# Designing a minibinder against a plant acetyltransferase

A tyrosine sits at the end of a strand in 10-deacetylbaccatin III 10-O-acetyltransferase, between a helix and an arginine-bearing loop. It marks the site addressed here by a 69-residue minibinder.

Target sequence: MAATSLAFVARRGEPELVAPAGLTPRELKRLSDLDDQESLRFYRSVIYFYRGRPSRPRADPARIIRHGLAAALVHYYPIAGRLRELPGRKLAVDCTGEGVCFVEADADVALDEFGDTLCPPVPCAGQLLCLPESNSAVVVDRPLLYMKVTRLRCGGFVFGIQVCHNLVDAPGVTQFLQAVGELAGGMEAPSVRPVWARELLDARDPPCPNYEHPEY

Starting binder: METVTKIKYDEDGNPSITIKRIYDDDGRLIKAIYYDHKTKKTYTIEYNASPFGDDDDSPGDNIKYTESN

Folding the sequences together gives this model.
């Protein structure tokens, strides 16, 4: 029986809010009608597994990622805010600079114990994320992003991320994470301008007035 | 790009898991999609898909994993 042979309990650090490393604009940005859909009110989850490097062991990945995160949030500042529900069930991002939820953890398991080539379903995948699945459908007034970095016994690590789907789609998440990595590596600014910012600018121009959630 | 599909069957001859493996033009595995016919869940694995650039001694050191219903 290959299923459920792996069990571990991660030693989880206290959650912290990681705020932008510098001053950011304070504003309330309405979402476009496409992003303001009820069906998008959930956190999407992604997990990245990184193998250990015996010939060149990593510095603490949690510290490195946390530093890059705070720096990237200066440029991606709406992610450090909160989603608010306005009258008529309209959504806006309140760019408060409160920050994103960040957790670091240690697990006494090696990457190879998750199975050869990480054959799905990955056992205990839920332990690699901040939010249990039961809480993933409530996005208003909560951090827009949850990150968990779990250090493994082998020197590898796992990077779990949960992001509010209303704010950032999959390409947008990837672009944000690239900025985190670039800034953690010492770049002064992200190589790619934030794509979400252009989409939020379009939301400030009213859409065609004849179509604003007719099912409400 | 080449896609290779494998279907595994249960004891009654019904499909249990469908595996799609996607290879680039150099024959490297870049993505695998697993569909569990019983739970209706899809699992996607992308190889070397880290958004963080990686200075590595061992190419292929990261995996992106997603689950969907």
């Amino acid at each position: 029986m290959a299923a459920t042979s792996l069990a571990f309990v991660a030693r989880r650090g206290e959650p912290e809010l990681v705020a932008p490393a510098g001053l950011t604009p304070r504003e309330l940005k309405r979402l476009s009608d496409l992003d303001d859909q009820e069906s998008l009110r959930f956190y999407r989850s992604v997990i990245y597994f990184y193998r250990g490097r015996p010939s060149r062991p990593r510095a603490d990945p949690a510290r490195i990622i946390r530093h890059g995160l705070a720096a990237a949030l200066v440029h991606y500042y709406p992610i450090a805010g909160r989603l608010r529900e306005l009258p008529g069930r309209k959504l806006a991002v309140d760019c408060t600079g409160e920050g994103v939820c960040f957790v670091e953890a240690d697990a006494d398991v090696a990457l190879d114990e998750f199975g050869d080539t990480l054959c799905p379903p990955v056992p205990c995948a839920g332990q690699l994320l901040c939010l249990p699945e039961s809480n993933s459908a409530v996005v208003v007034d909560r951090p827009l992003l949850y990150m968990k970095v779990t250090r493994l016994r082998c020197g590898g690590f796992v990077f779990g991320i949960q992001v509010c789907h209303n704010l950032v789609d999959a390409p947008g998440v990837t672009q944000f994470l690239q900025a985190v990595g670039e800034l953690a590596g010492g770049m002064e600014a992200p190589s790619v301008r934030p794509v979400w910012a252009r989409e939020l600018l379009d939301a400030r121009d009213p859409p065609c007035p004849n179509y604003e959630h007719p099912e409400y | 790009m080449e896609t290779v599909t494998k279907i595994k069957y249960d004891e009654d001859g019904n499909p249990s898991i469908t595996i799609k493996r996607i290879y680039d033009d150099d024959g490297r595995l870049i993505k695998a999609i697993y569909y569990d016919h019983k739970t209706k869940k899809t699992y996607t694995i992308e190889y070397n898909a880290s958004p963080f650039g990686d200075d590595d001694d061992s190419p292929g050191d990261n995996i992106k994993y997603t689950e969907s219903n």

All structures and outcomes below come from computation rather than measurement, and real binding may differ.

That tyrosine is the target's Tyr50. The binder's fifth strand pairs with the target strand leading up to it, a binder loop curls around it, and the binder's sheet meets target Pro120. Each step mutates the binder and compares the result with the parent, the best design so far.

## The binder's sheet

Would you expect Y43L with Y65E to improve, impair or maintain binding?

Prediction: It likely impairs binding severely. In the parent, binder Tyr43 rests on target Pro120 and Pro121. Binder Tyr65, in the paired strand, packs against target Ile47, Phe49, Pro120 and Val122 and hydrogen bonds to the Val122 backbone. The variant has no reliable pose. A carboxylate probably suits this nonpolar patch poorly, though either mutation could contribute.

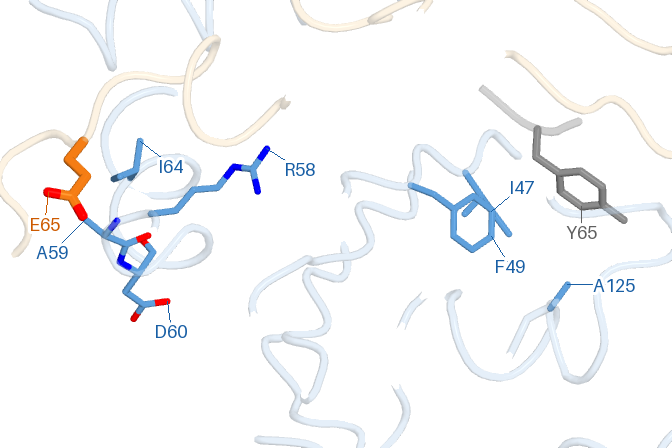
Y65E overlaid on the parent's pose near target Ile47 and Phe49, with the old side chain gray, the new one orange and target residues blue. Each close-up shows one of several predicted models, with close polar atoms joined by dashes; the text counts only contacts that most of the models share.

## The loop around target Tyr50

Is S58E tolerated without loss of affinity?

Prediction: Yes, with affinity about unchanged. Binder Ser58 has no steady target contact, and glutamate only brushes target Arg53. Elsewhere, binder Phe52 loses target Leu177, and binder Asp55 loses its backbone hydrogen bond to Arg53. The serine is kept.

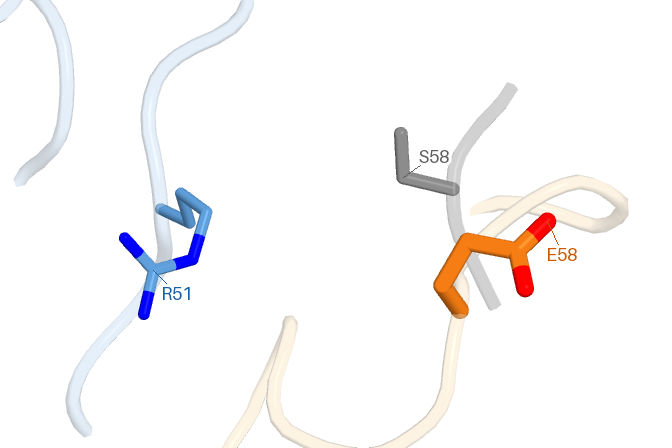
S58E, shown with target Arg51.

Does the P51F, D54Y variant hold onto the target as well as the parent?

Prediction: No, it holds on less well. Binder Pro51 packs on target Tyr48 and Leu177, whereas phenylalanine keeps only Tyr48. Position 54, previously without steady contact, now grazes target Gly185. Binder Ser50 also loses its hydrogen bond and packing with target Tyr50, which suggests a shifted loop, although neither mutation is isolated.

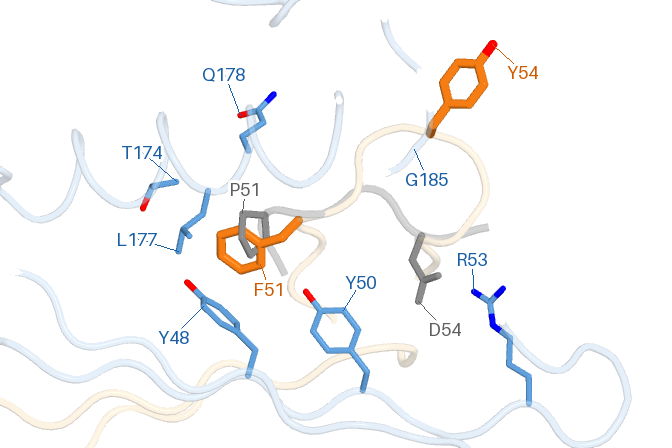
P51F and D54Y, with target Tyr48, Tyr50, Leu177 and Gly185.

Is D55L harmful or helpful?

Prediction: Neither, apparently. Binder position 55 trades a backbone hydrogen bond with target Arg53 for packing on target Ile64, Ile65 and Phe157, while binder Asp57 gains a salt bridge to Arg53. Leucine suits those nonpolar neighbours, but the new contacts bring no net gain, and it is not carried forward.

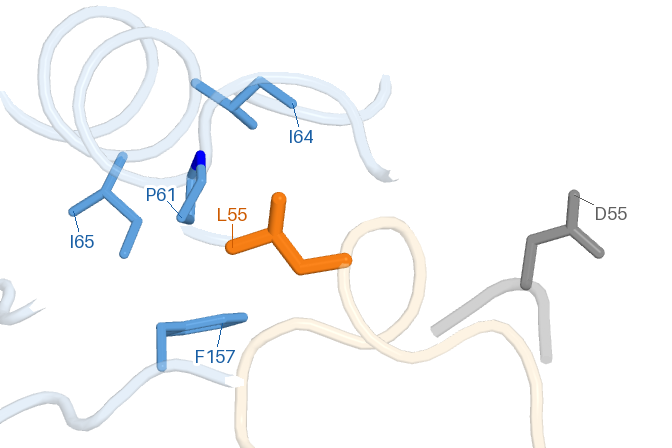
D55L near target Ile64, Ile65 and Phe157, with the parent overlaid on the new pose.

If I may ask, does D55Y reduce the binder's hold on the target?

Prediction: No, the hold is essentially unaffected. Tyrosine packs on target Ile64 in place of the Arg53 hydrogen bond, and binder Phe52 loses target Leu177. With acidic, aliphatic and aromatic residues faring alike, position 55 seems permissive. The parent stays.

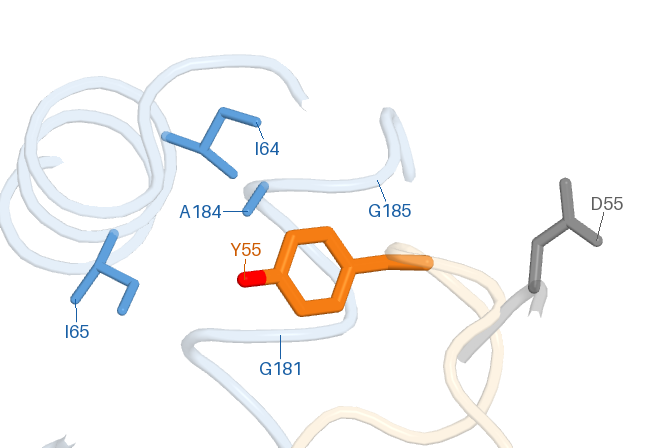
D55Y near target Ile64 and Ile65, with the parent overlaid on the new pose.

Would you estimate that P51K improves, impairs or maintains binding?

Prediction: It likely impairs binding greatly. Lysine gives up the proline's packing on target Tyr48 and Leu177 and only skims target Tyr50. Binder Ser50 stops packing on Tyr50, and binder Tyr65 loses its hydrogen bond to target Val122. Proline offers a compact nonpolar surface and restrains the backbone, and a flexible, charged residue probably replaces neither function.

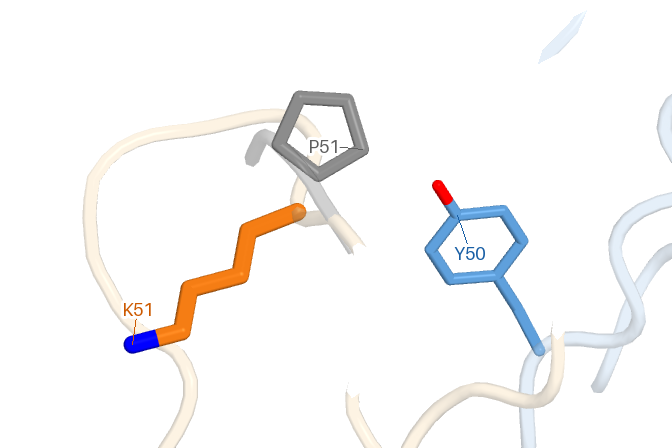
P51K beside target Tyr50, with the parent overlaid on the new pose.

## The target's Pro120 and Arg53 loops

Is Y34W tolerated without loss of affinity?

Prediction: Yes, and affinity even improves. Binder Tyr34, on the third strand, packs on target Pro120, and tryptophan reaches Cys119 as well. Aromatic faces stack well against proline, so the broader ring plausibly covers this loop better. Meanwhile, a salt bridge from binder Asp57 to target Arg53 replaces the hydrogen bond from binder Asp55. This variant becomes the parent.

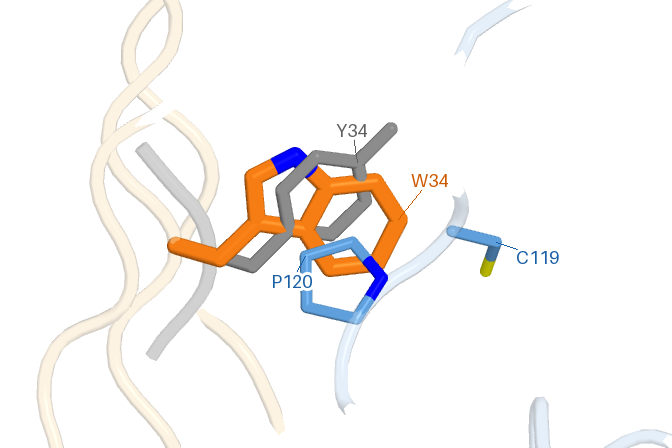
Y34W, with target Cys119 and Pro120.

Does the D57A variant still hold onto the target as well as before?

Prediction: Yes, about as well. Alanine cannot keep the salt bridge from binder Asp57 to target Arg53 and makes only glancing contact. Binder Asp56 pairs with target Arg56 instead, so this acidic loop seems able to exchange one charge pair for another. The parent is unchanged.

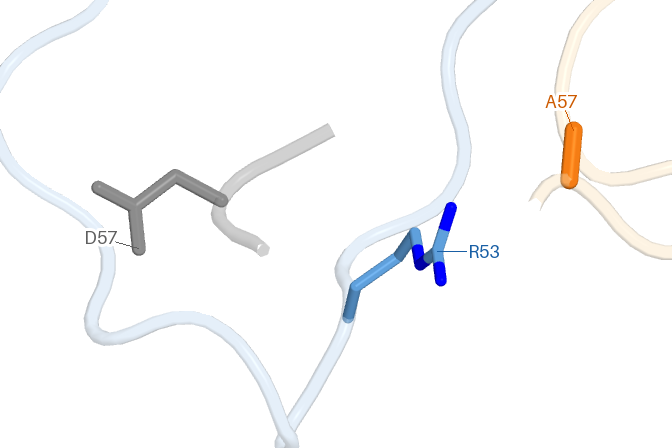
D57A near target Arg53, with the parent overlaid on the new pose.

Is D57A together with S58E harmful or helpful?

Prediction: Helpful, apparently. Binder Ala57 and Glu58 each just brush target Arg53, which now forms its salt bridge with binder Asp61 in place of Asp57. Each mutation was neutral alone, although S58E was tried before Trp34 was present. Moving the negative charge along the loop may favor the new pairing, but the contacts do not fully explain the gain. Both mutations join Y34W in the parent.

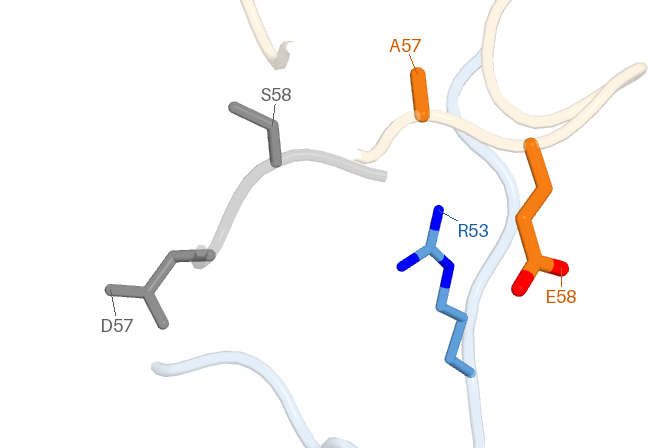
D57A and S58E near target Arg53, with the parent overlaid on the new pose.

## The helix-side pocket and the paired strand

Does I45L with F52H reduce how well the binder holds on?

Prediction: Yes, the hold is reduced. On the binder's fourth strand, Leu45 packs on target Leu118 and Pro120 just as isoleucine does. Binder Phe52 fills a pocket of target Tyr50, Ile65, Phe159, Leu177 and Gly181, of which histidine retains only Gly181. The smaller, more polar ring is the likelier cause, though it is not tested alone.

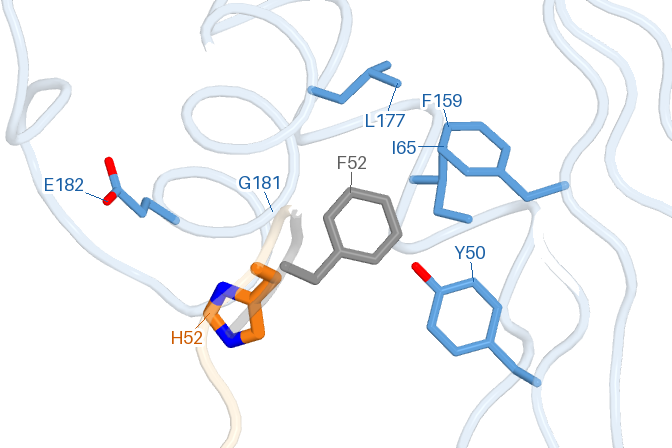
F52H among target Tyr50, Ile65, Phe159, Leu177 and Gly181.

What is your estimate for S50F with Y65I: is binding improved, impaired or maintained?

Prediction: Likely impaired, and by a wide margin. No dependable pose emerges. Phenylalanine lacks the hydroxyl available to binder Ser50, which hydrogen bonds to target Tyr50, and may crowd that spot. Isoleucine is nonpolar but shorter than binder Tyr65, which in this parent spans target Ile47, Phe49, Leu118 and Val122. Either change could be responsible.

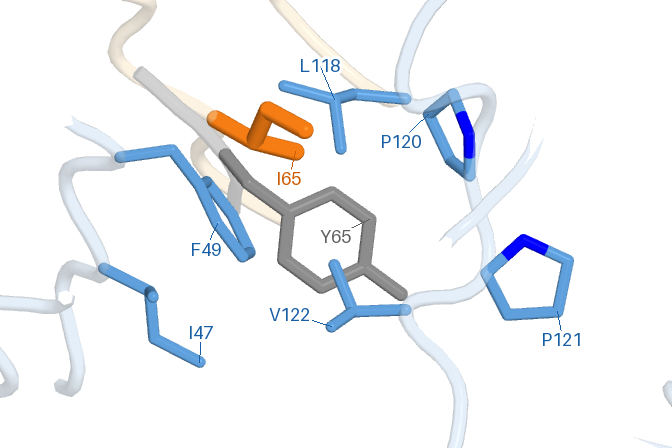
Y65I, with target Ile47, Phe49, Leu118 and Val122.

Is A49M with F52I tolerated without loss of affinity?

Prediction: No, affinity drops. Binder position 49 hardly reaches target Tyr48 as either alanine or methionine. Binder Ile52 keeps target Phe159 and Gly181 and adds a backbone hydrogen bond to Tyr50, but no longer packs on Tyr50, Ile65 or Leu177. New salt bridges to target Arg53 and Arg58 do not rescue the pair. The branched side chain may underfill the pocket.

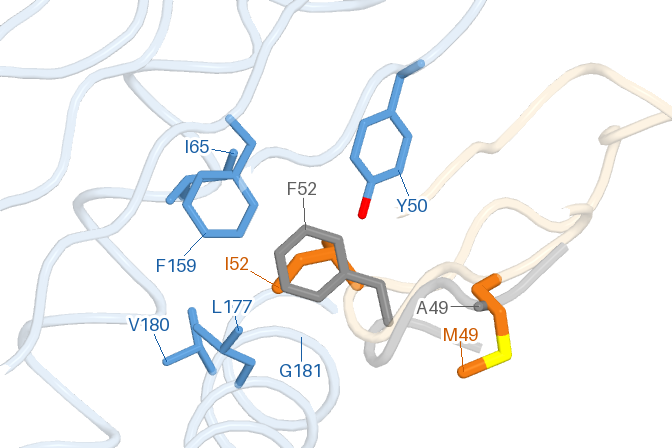
F52I and A49M, with target Tyr50, Ile65, Phe159 and Leu177.

Does the W34F, P51L variant grip the target as well as the parent?

Prediction: No, its grip is much weaker. Binder Phe34 still covers target Pro120 and also touches Cys119. Binder Leu51 keeps the proline's partners, target Tyr48 and Leu177, and adds Phe159 and Gln178. Yet binder Ser50 loses its hold on target Tyr50, and binder Tyr47 stops packing on target Thr117.

Ser50 loses packing in every variant that replaces Pro51, which suggests that proline's backbone shape matters more than extra contacts. The smaller ring at position 34 may share the blame.

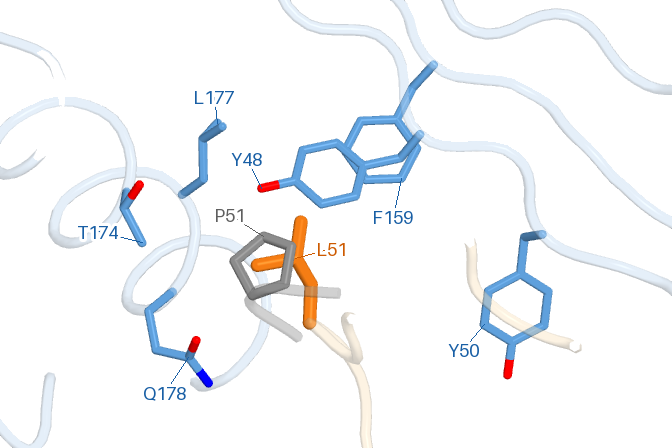
P51L, with target Tyr48, Phe159, Leu177 and Gln178.

Is F52M with E67N harmful or helpful?

Prediction: Very harmful, apparently. The variant cannot be placed on the target with confidence. Binder Glu67, on the fifth strand, only grazes target Ala125, so suspicion falls on removing binder Phe52 from its pocket. Flexible methionine may be a poor substitute for a flat ring, but an effect of Asn67 cannot be excluded.

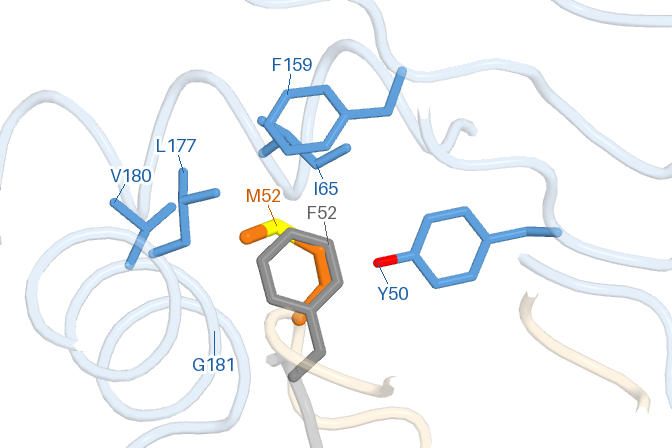
F52M among target Tyr50, Ile65, Phe159 and Leu177.

May I ask whether Y65R loosens the binder's hold?

Prediction: Yes, drastically. Again there is no trustworthy pose, and here a single mutation is responsible. Arginine has length and can donate hydrogen bonds, but it presumably brings an unpaired charge to the nonpolar patch of target Ile47, Phe49, Leu118 and Val122 that the tyrosine ring covers.

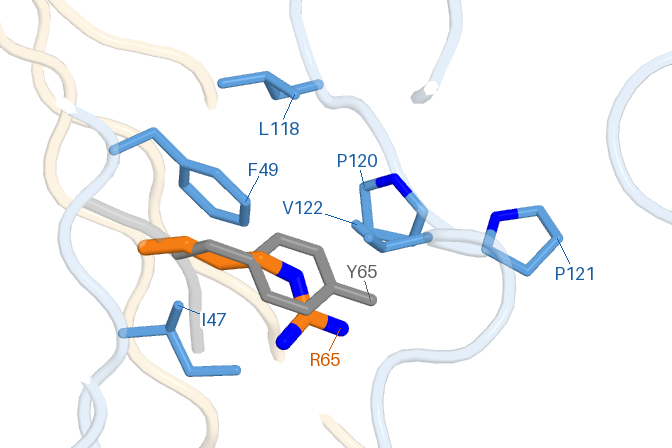
Y65R, with target Ile47, Phe49, Leu118 and Val122.

Should G60E with Y65S improve, impair or maintain binding?

Prediction: It likely impairs binding sharply. The pose becomes too uncertain to interpret. Binder Gly60 makes a backbone hydrogen bond to target Arg51, and glutamate might restrict the loop there. Serine at binder position 65 keeps a hydroxyl, but has neither the ring nor the reach of tyrosine. Their separate effects are unknown.

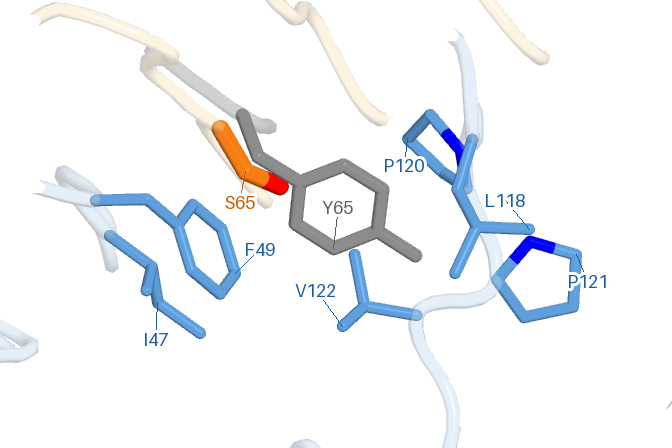
Y65S, with target Ile47, Phe49, Leu118 and Val122.

Is Y47H with Y65F tolerated without loss of affinity?

Prediction: No, much affinity is lost. Binder Tyr47 packs on target Thr117 and hydrogen bonds to its backbone, whereas histidine makes no steady contact. Binder Phe65 preserves the strand pairing and packs on target Ile47, Pro120 and Val122, but loses Phe49, Leu118 and the hydrogen bond to Val122. Binder Thr66 also leaves target Val46. Both tyrosine hydroxyls may help seat the sheet, though this pair cannot show which matters more.

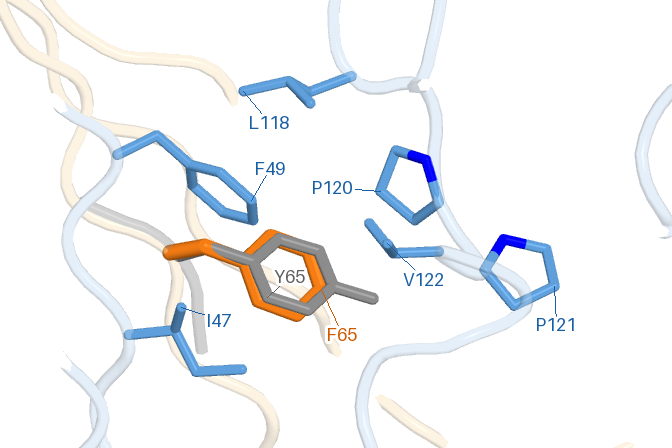
Y65F, with target Ile47, Phe49, Pro120 and Val122.

## What this target wants

The best design carries Y34W, D57A and S58E. It has a confidently modelled interface and is predicted to bind far better than the start.

Final binder: METVTKIKYDEDGNPSITIKRIYDDDGRLIKAIWYDHKTKKTYTIEYNASPFGDDDAEPGDNIKYTESN

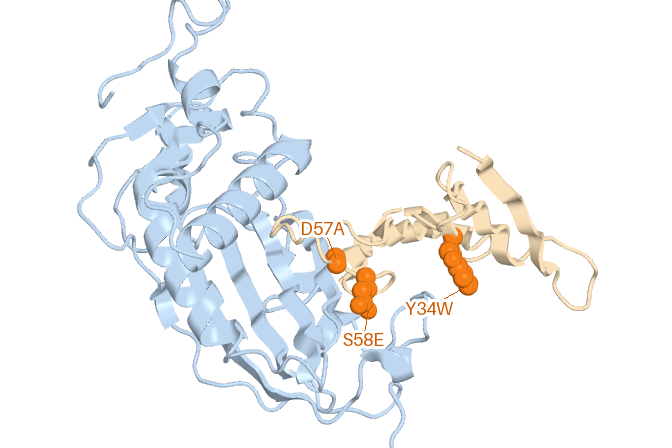
The final complex, with the target pale blue, the binder pale orange and side chains that differ from the start as orange spheres.

The predictions favor a binder strand whose residues 63 and 65 pair with the backbone of target Phe49 and Ile47. They favor tyrosine at binder position 65, with its ring on the nonpolar patch and a hydrogen bond to target Val122. Around target Pro120, they favor tryptophan at binder position 34, with binder Tyr43, Ile45 and Tyr47 lining the same target loop.

In the binder's loop, the preferred motif is Ser50, Pro51 and Phe52: a small hydrogen-bonding residue against target Tyr50, a rigid turn, and a nonpolar ring in the pocket by target Phe159 and Leu177. Binder positions 55, 57 and 58 are more forgiving, with Ala57 and Glu58 favored together and Asp61 pairing with target Arg53.

The predictions argue against replacing binder Pro51, Phe52 or Tyr65. The evidence is most direct against lysine at 51 and arginine at 65, since the other replacements come paired with second mutations. They also caution against adding nonpolar contacts for their own sake, especially where the loop's hold on target Tyr50 is lost in exchange.